Student: What surface does this nanobody cover on its target, a transcriptional repressor from the FCB group of bacteria?

Target: MTNQEAYSLLRQSGLRMTGLKREIVDLFLGGACGLSVKGVMANLLSTPAVSTVYRALNSLNKNGFLRYSVGPEGVVQYRCTSKYFPEHGHFCCTKCGGTIPVTRKLPRAFLDLLEQEYGVRVNSADFLLEGKCDKCRNL

Starting nanobody: QVQLQESGGGLVQAGGSLRLSCAASGSTGDFYYAGWYRQAPGKQREFVAISIDGDPQYAGSVKGRFTISRDNAKNTVYLQMNSLEPEDTAVYYCNVPVDDDQYWGQGTQVTVSA

Modelled complex:
């Protein structure tokens, strides 16, 4: 999905697109994953107050661009939803916090087995891989 | 700095209810989110519930039975626990972020007897 397509969808959902929200959207569409508020701030060109970044992230979550999970030690982390970045995964290093977008999809045959086993229909899937990246795996 | 004090734990029979409280004091400022975690003996601490901007999320094992809420005037976070099961037995901790740090309470014991 292009950045302009994402902006259009977000405006249609009722989001007021500020300059800060555009920076954040571009960051996540560019491959960022699993960022805390601090991690997002470290990647911005602007220097907004942390409360302003938090409100923008929550607005993007409520409008369906981001979802969050609770990471180790209670830190909240954000990533794109499958609506804007469909059927993809993320690798996150548990040592250094480095992230790698996994652009391969889960195999259809695997999803078919899960649908049969649980009696469900899978409309979208994303996944998180956690471990040690190349730099950290021998440490 | 920030101090968190949990209360409301105790012994309860299966099917019963408890309400946990977490009072925050000190140089608290605004909390961006607040959450509850638990640790059973011999297990890792696990997520129970979180409230971000009044929007709750729950662990699958407690969804529909537990409710997180917040009283901003009292700087207090609550966990209403209904339909308790023996598997809910654990020390429950609250957690809040202040600035760049995560703060944890000392914990309150919840014991659910069969």

Tutor: It covers a helical face around target Tyr54 and the neighboring strands and loop from Tyr68 to Val76. Numbering runs sequentially along each chain, without an antibody scheme. Every structure and outcome here is computed, and none is measured. Each mutant is compared with the template, the best design so far.

Student: What does Tyr33Leu + Asp53Thr do?

Tutor: Binder Tyr33 lies against target Tyr54 and Val76 and hydrogen-bonds to the Gly74 and Val76 backbone. Binder Asp53 touches target Asn58 and forms a salt bridge with Lys62. The mutant is strongly disfavored by the calculation. No reliable pose emerges, so contacts cannot explain why.

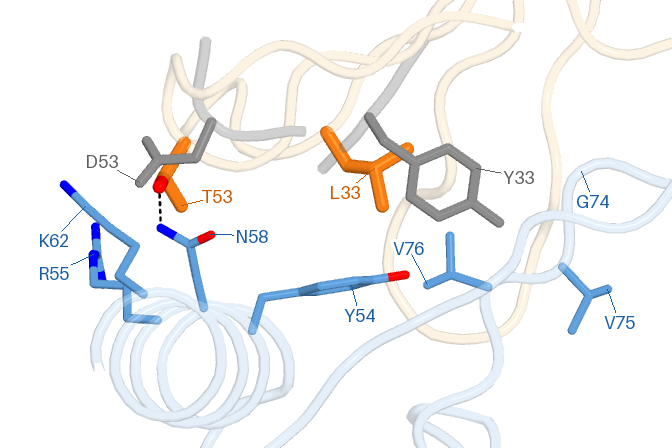
Tyr33Leu + Asp53Thr near target Tyr54, Lys62 and Val76, with old side chains gray, new ones orange and target residues blue. Each close-up shows one of several predicted models, with close polar atoms joined by dashes; only those that persist from model to model count as bonds in the text.

Student: And Asp53Ser + Asp55Thr?

Tutor: Binder Asp53 pairs with target Lys62, while binder Asp55 only grazes target Asn61 and Tyr68. This scores below the template and has no dependable pose. Removing negative charge near the lysine may hurt.

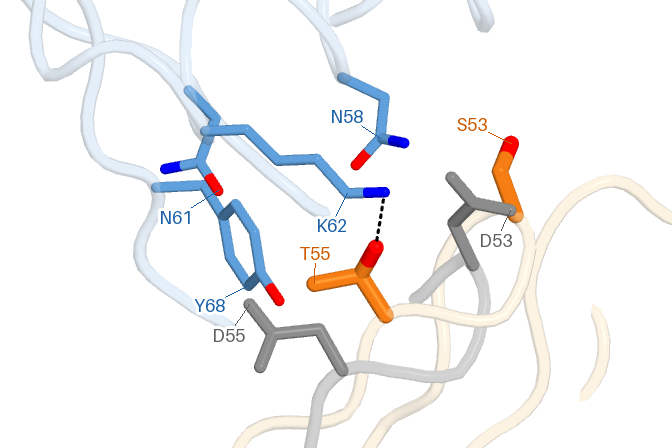
Asp53Ser + Asp55Thr near target Asn58, Lys62 and Tyr68.

Student: What about Tyr33Phe + Asp53Ser?

Tutor: The tyrosine bonds to target backbone, and the aspartate pairs with target Lys62. Replacing both is predicted to be highly deleterious. The mutant cannot be placed confidently, though losing the hydroxyl and the charge is a plausible cause.

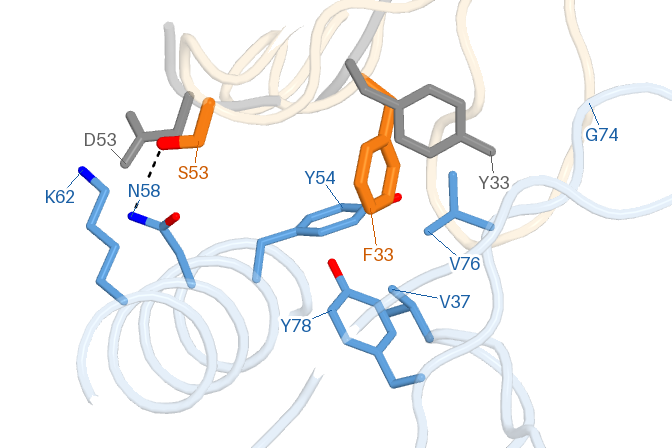
Tyr33Phe + Asp53Ser near target Tyr54, Lys62 and Gly74.

Student: How does Tyr32Leu + Ile52Trp fare?

Tutor: Binder Tyr32 rests on target Val50, Ser51 and Tyr54, and binder Ile52 on target Tyr68 and Val76. The pair scores far below the template. Without a trustworthy pose, crowding by tryptophan is only a guess.

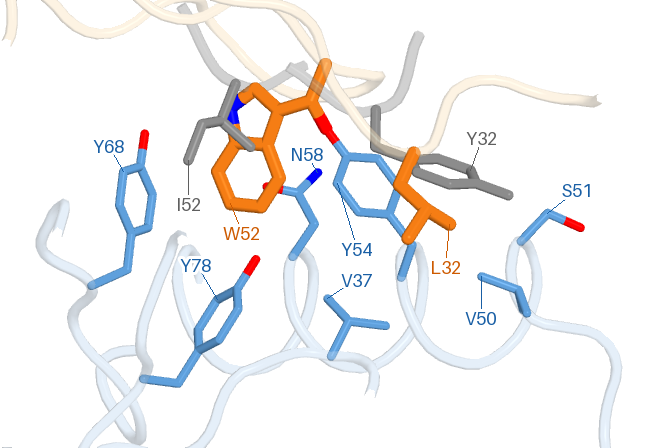
Tyr32Leu + Ile52Trp near target Val50, Tyr54 and Tyr68.

Student: And Tyr32Ile + Gln57Ile?

Tutor: Binder Tyr32 covers that same helical patch, and binder Gln57 touches target Tyr68. This mutant is heavily disfavored by the calculation. Its placement is uncertain, leaving the cause open.

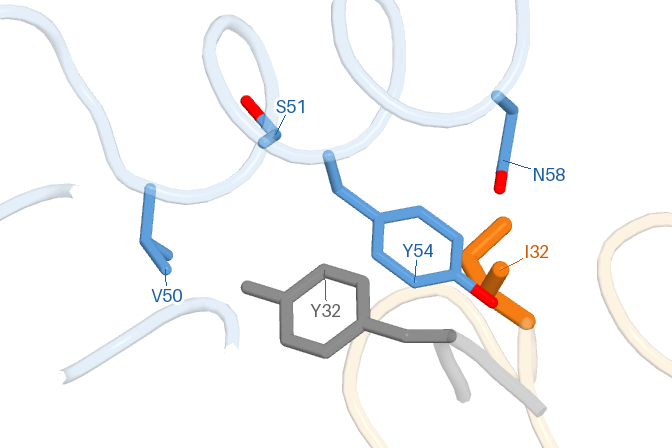
Tyr32Ile laid onto the template's pose, near target Val50, Ser51 and Tyr54.

Student: What happens with Tyr33Gln + Gln57Lys?

Tutor: Binder Tyr33 meets target Tyr54, Gly74 and Val76, while binder Gln57 leans on target Tyr68. The pair is predicted to be beneficial and becomes the template. Gln33 keeps target Tyr54 and the Gly74 backbone bond but releases Val76. Lys57 adds a hydrogen bond to target Tyr68's backbone, and binder Asp55 now bonds to target Asn58 and pairs with Lys62. These polar links probably outweigh the loss.

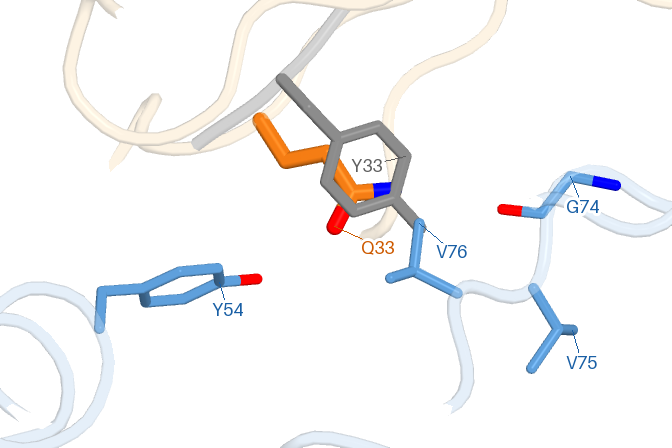
Tyr33Gln near target Tyr54, Gly74 and Val76.

Student: What about Pro97Phe + Asp100Leu, in CDR3?

Tutor: Binder Pro97 hardly reaches target Tyr54, and binder Asp100 forms a salt bridge with target Lys38. The mutant scores above the template and replaces it. Phe97 settles on target Gly74, and Leu100 against target Val37, Lys38, Met41 and Val50. Binder Gln102 also bonds to target Glu73's backbone. Covering this largely nonpolar patch seems worth more than the salt bridge.

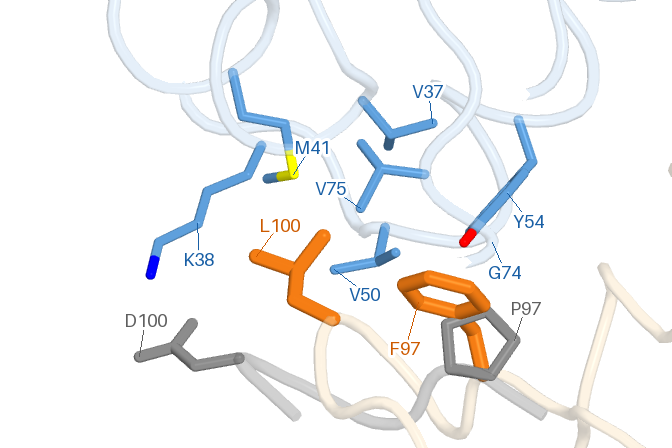
Pro97Phe + Asp100Leu near target Val37, Met41 and Gly74, with the old binder laid onto the new pose.

Student: And Asp53Leu + Asp99Glu?

Tutor: In this template, binder Asp53 touches only target Asn58, and binder Asp99 bonds through its backbone to target Tyr54. The mutant is favored by the calculation and carried forward. Leu53 spans target Tyr54, Arg55 and Asn58, Glu99 meets target Val50, and binder Ile52 gains target Tyr54. Broader packing along the helix is the likely benefit.

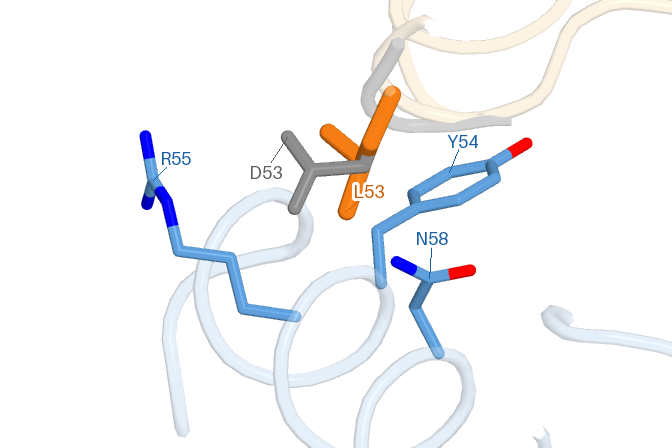
Asp53Leu near target Tyr54, Arg55 and Asn58.

Student: What does Lys57Val + Phe97Leu do?

Tutor: Binder Lys57 bonds to target Tyr68's backbone, and binder Phe97 now covers target Gly74 and Val75. The change is predicted to be deleterious. Val57 touches target Tyr68 without the bond, Leu97 merely brushes target Tyr54, and binder Gln33 loses its backbone partner. Both replacements may be too short.

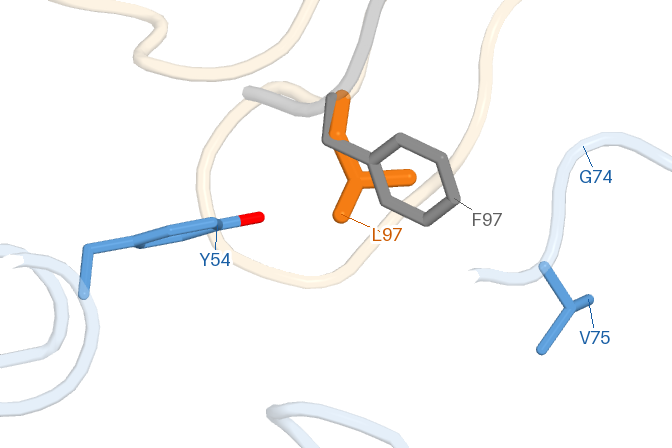
Phe97Leu near target Tyr54, Gly74 and Val75.

Student: How about Leu53Asp + Leu100Glu?

Tutor: Binder Leu53 lies along the target's Tyr54 helix, and binder Leu100 covers the patch around target Met41. This scores far below the template. Asp53 retains only target Asn58, and Glu100 loses target Val37 and Lys38. Carboxylates are costly to bury, so they probably substitute poorly for leucine here.

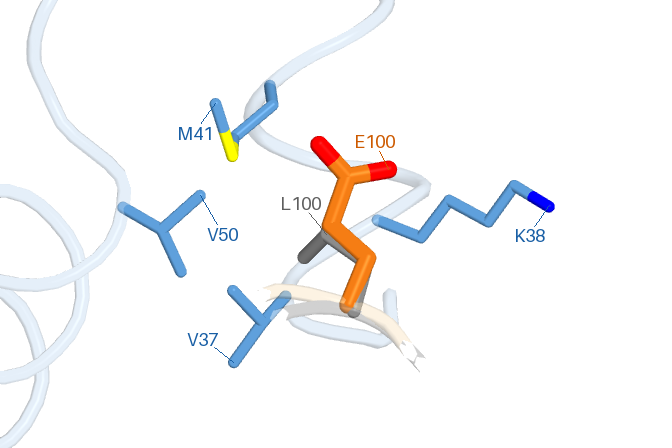
Leu100Glu near target Val37, Lys38, Met41 and Val50.

Student: And Asp55Asn + Leu100Tyr?

Tutor: Binder Asp55 engages target Asn58 and Lys62, while binder Leu100 occupies the nonpolar patch. The pair is disfavored by the calculation. Tyr100 keeps leucine's partners, but neutral Asn55 loses target Lys62, and binder Gln33 loses its bond to target Gly74. Those missing links may explain it, as may tyrosine's bulk.

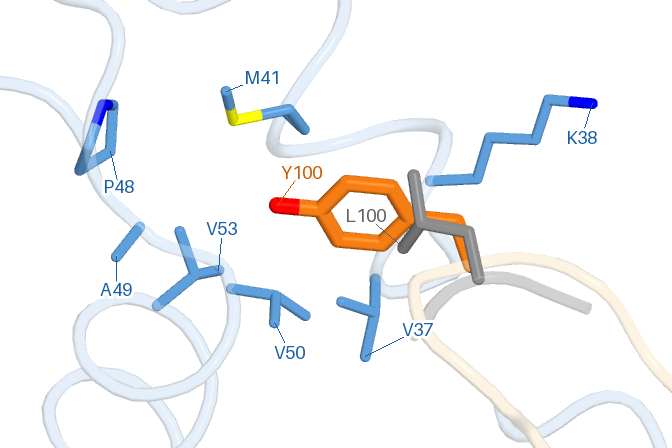
Leu100Tyr near target Val37, Lys38, Met41 and Val50.

Student: What comes of Tyr32Ser + Ile52Leu?

Tutor: Binder Tyr32 contacts target Ser51 and Tyr54, and binder Ile52 contacts target Tyr54, Tyr68 and Val76. The mutant scores below the template. Ser32 gives up target Ser51, and Leu52 target Val76, suggesting that size and branching matter for the fit.

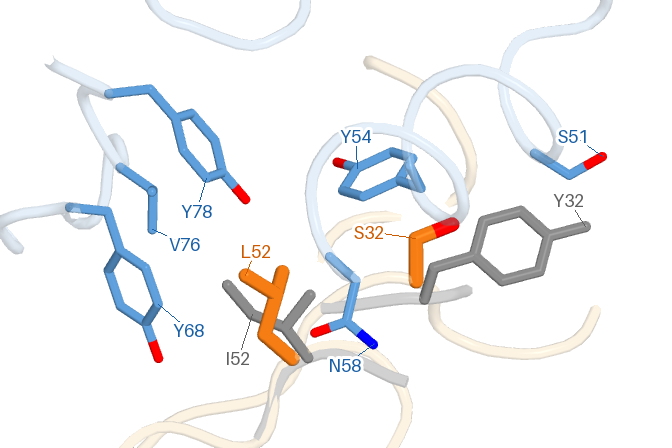
Tyr32Ser + Ile52Leu near target Ser51, Tyr54, Tyr68 and Val76.

Student: What about Asn95Tyr + Leu100Glu?

Tutor: Binder Asn95 skims target Gly74, and binder Leu100 sits on the nonpolar patch. Together the mutations are predicted to be strongly deleterious. Tyr95 reaches target Gly74 and binder Tyr37 gains bonds to target backbone, but Glu100 loses target Val37 and Val50. Charge on that patch is again the suspect, though it is never introduced alone.

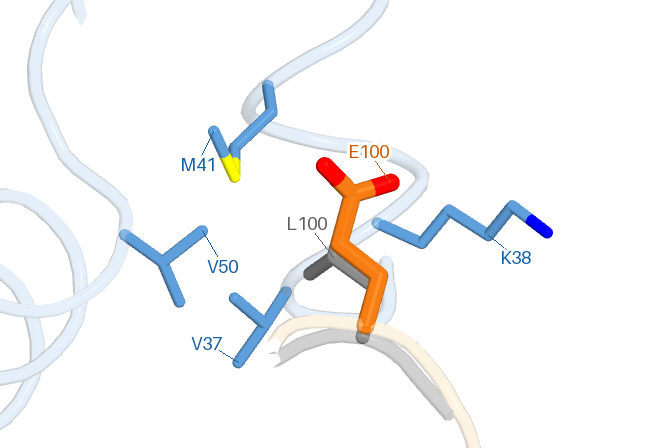
Leu100Glu beside target Val37, Lys38, Met41 and Val50.

Student: And Ile52His + Asp55Glu?

Tutor: Binder Ile52 nestles among target Tyr54, Tyr68 and Val76, and binder Asp55 links target Asn58 and Lys62. This is disfavored by the calculation. His52 bonds to target Tyr78 but leaves Tyr54, while Glu55 keeps only the salt bridge. Binder Lys57 also loses its hydrogen bond, so CDR2 may sit less snugly.

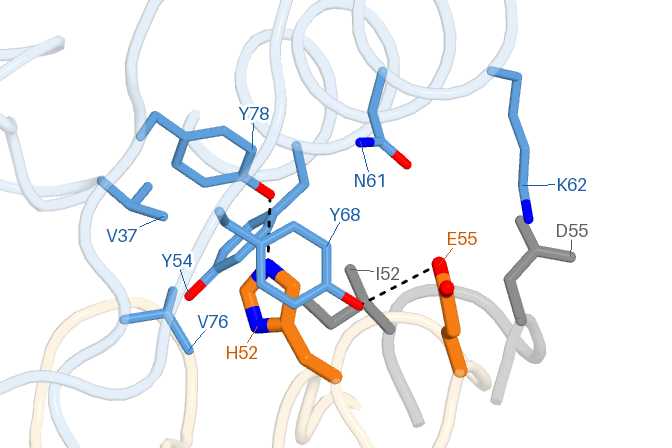
Ile52His + Asp55Glu near target Tyr54, Lys62 and Tyr78.

Student: How does Glu99Ala + Gln102Leu fare?

Tutor: Binder Glu99 touches target Val50, and binder Gln102 bonds to target Glu73's backbone. The result scores below the template. Ala99 makes no lasting contact, and Leu102 touches target Gly74 with a side chain that cannot hydrogen-bond. Binder Phe97 and Leu100 also shed contacts, hinting at a loosened CDR3.

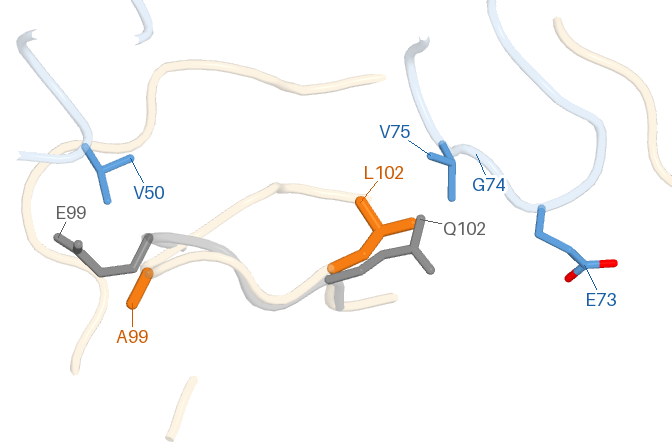
Glu99Ala + Gln102Leu near target Val50, Glu73 and Gly74.

Student: What happens with Phe97Trp + Glu99Asn?

Tutor: Binder Phe97 lies over target Gly74 and Val75, and binder Glu99 against target Val50. The pair is predicted to be neutral, so the template stays. Trp97 keeps both partners and bonds to target Gly74's backbone, while Asn99 scarcely reaches the target. Gain and loss may cancel.

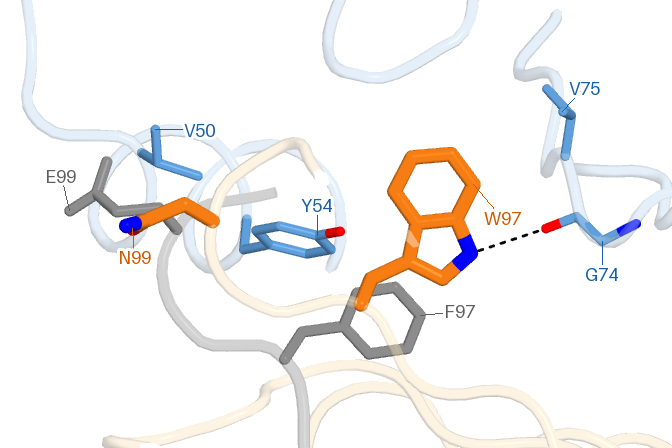
Phe97Trp + Glu99Asn near target Val50, Gly74 and Val75.

Student: And Gln33Tyr + Phe97Pro?

Tutor: Binder Gln33 touches target Tyr54 and bonds to Gly74, which binder Phe97 covers along with target Val75. Restoring the starting residues scores far below the template. Tyr33 keeps glutamine's contacts and adds target Val76, but Pro97 leaves the strand, and binder Ile52 and Leu53 lose target Tyr54. The missing ring at 97 may matter most.

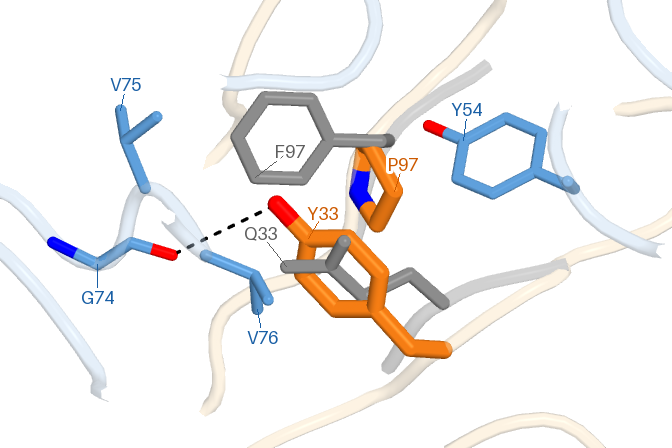
Gln33Tyr + Phe97Pro near target Tyr54, Gly74, Val75 and Val76.

Student: Which design is best overall?

Tutor: The one carrying Tyr33Gln + Asp53Leu + Gln57Lys + Pro97Phe + Asp99Glu + Asp100Leu. It scores far above the start, with moderate confidence in its predicted interface.

Its sequence is: QVQLQESGGGLVQAGGSLRLSCAASGSTGDFYQAGWYRQAPGKQREFVAISILGDPKYAGSVKGRFTISRDNAKNTVYLQMNSLEPEDTAVYYCNVFVELDQYWGQGTQVTVSA

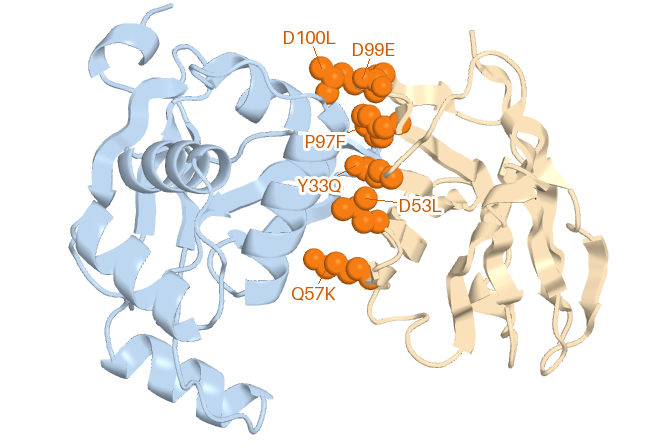
The final complex, with the target pale blue, the binder pale orange and the mutated side chains as orange spheres.

Student: So what does this target want from a binder?

Tutor: Because the mutations come in pairs, individual roles are inferences. The predictions favor leucine at binder position 100, against target Val37, Met41 and Val50, and at binder position 53, along the Tyr54 helix. They favor an aromatic ring at binder position 97, over target Gly74 and Val75. Binder Tyr32 and Ile52 stay around target Tyr54, with framework Tyr37, Phe47 and Ile50 on target Val70.

Around that packing, they favor polar side chains that reach target backbone, as binder Gln33, Lys57 and Gln102 do, and binder Asp55 facing target Asn58 and Lys62. They argue against acidic residues at binder position 100, smaller side chains at 32 or 97, and trading those backbone hydrogen bonds for nonpolar contact alone.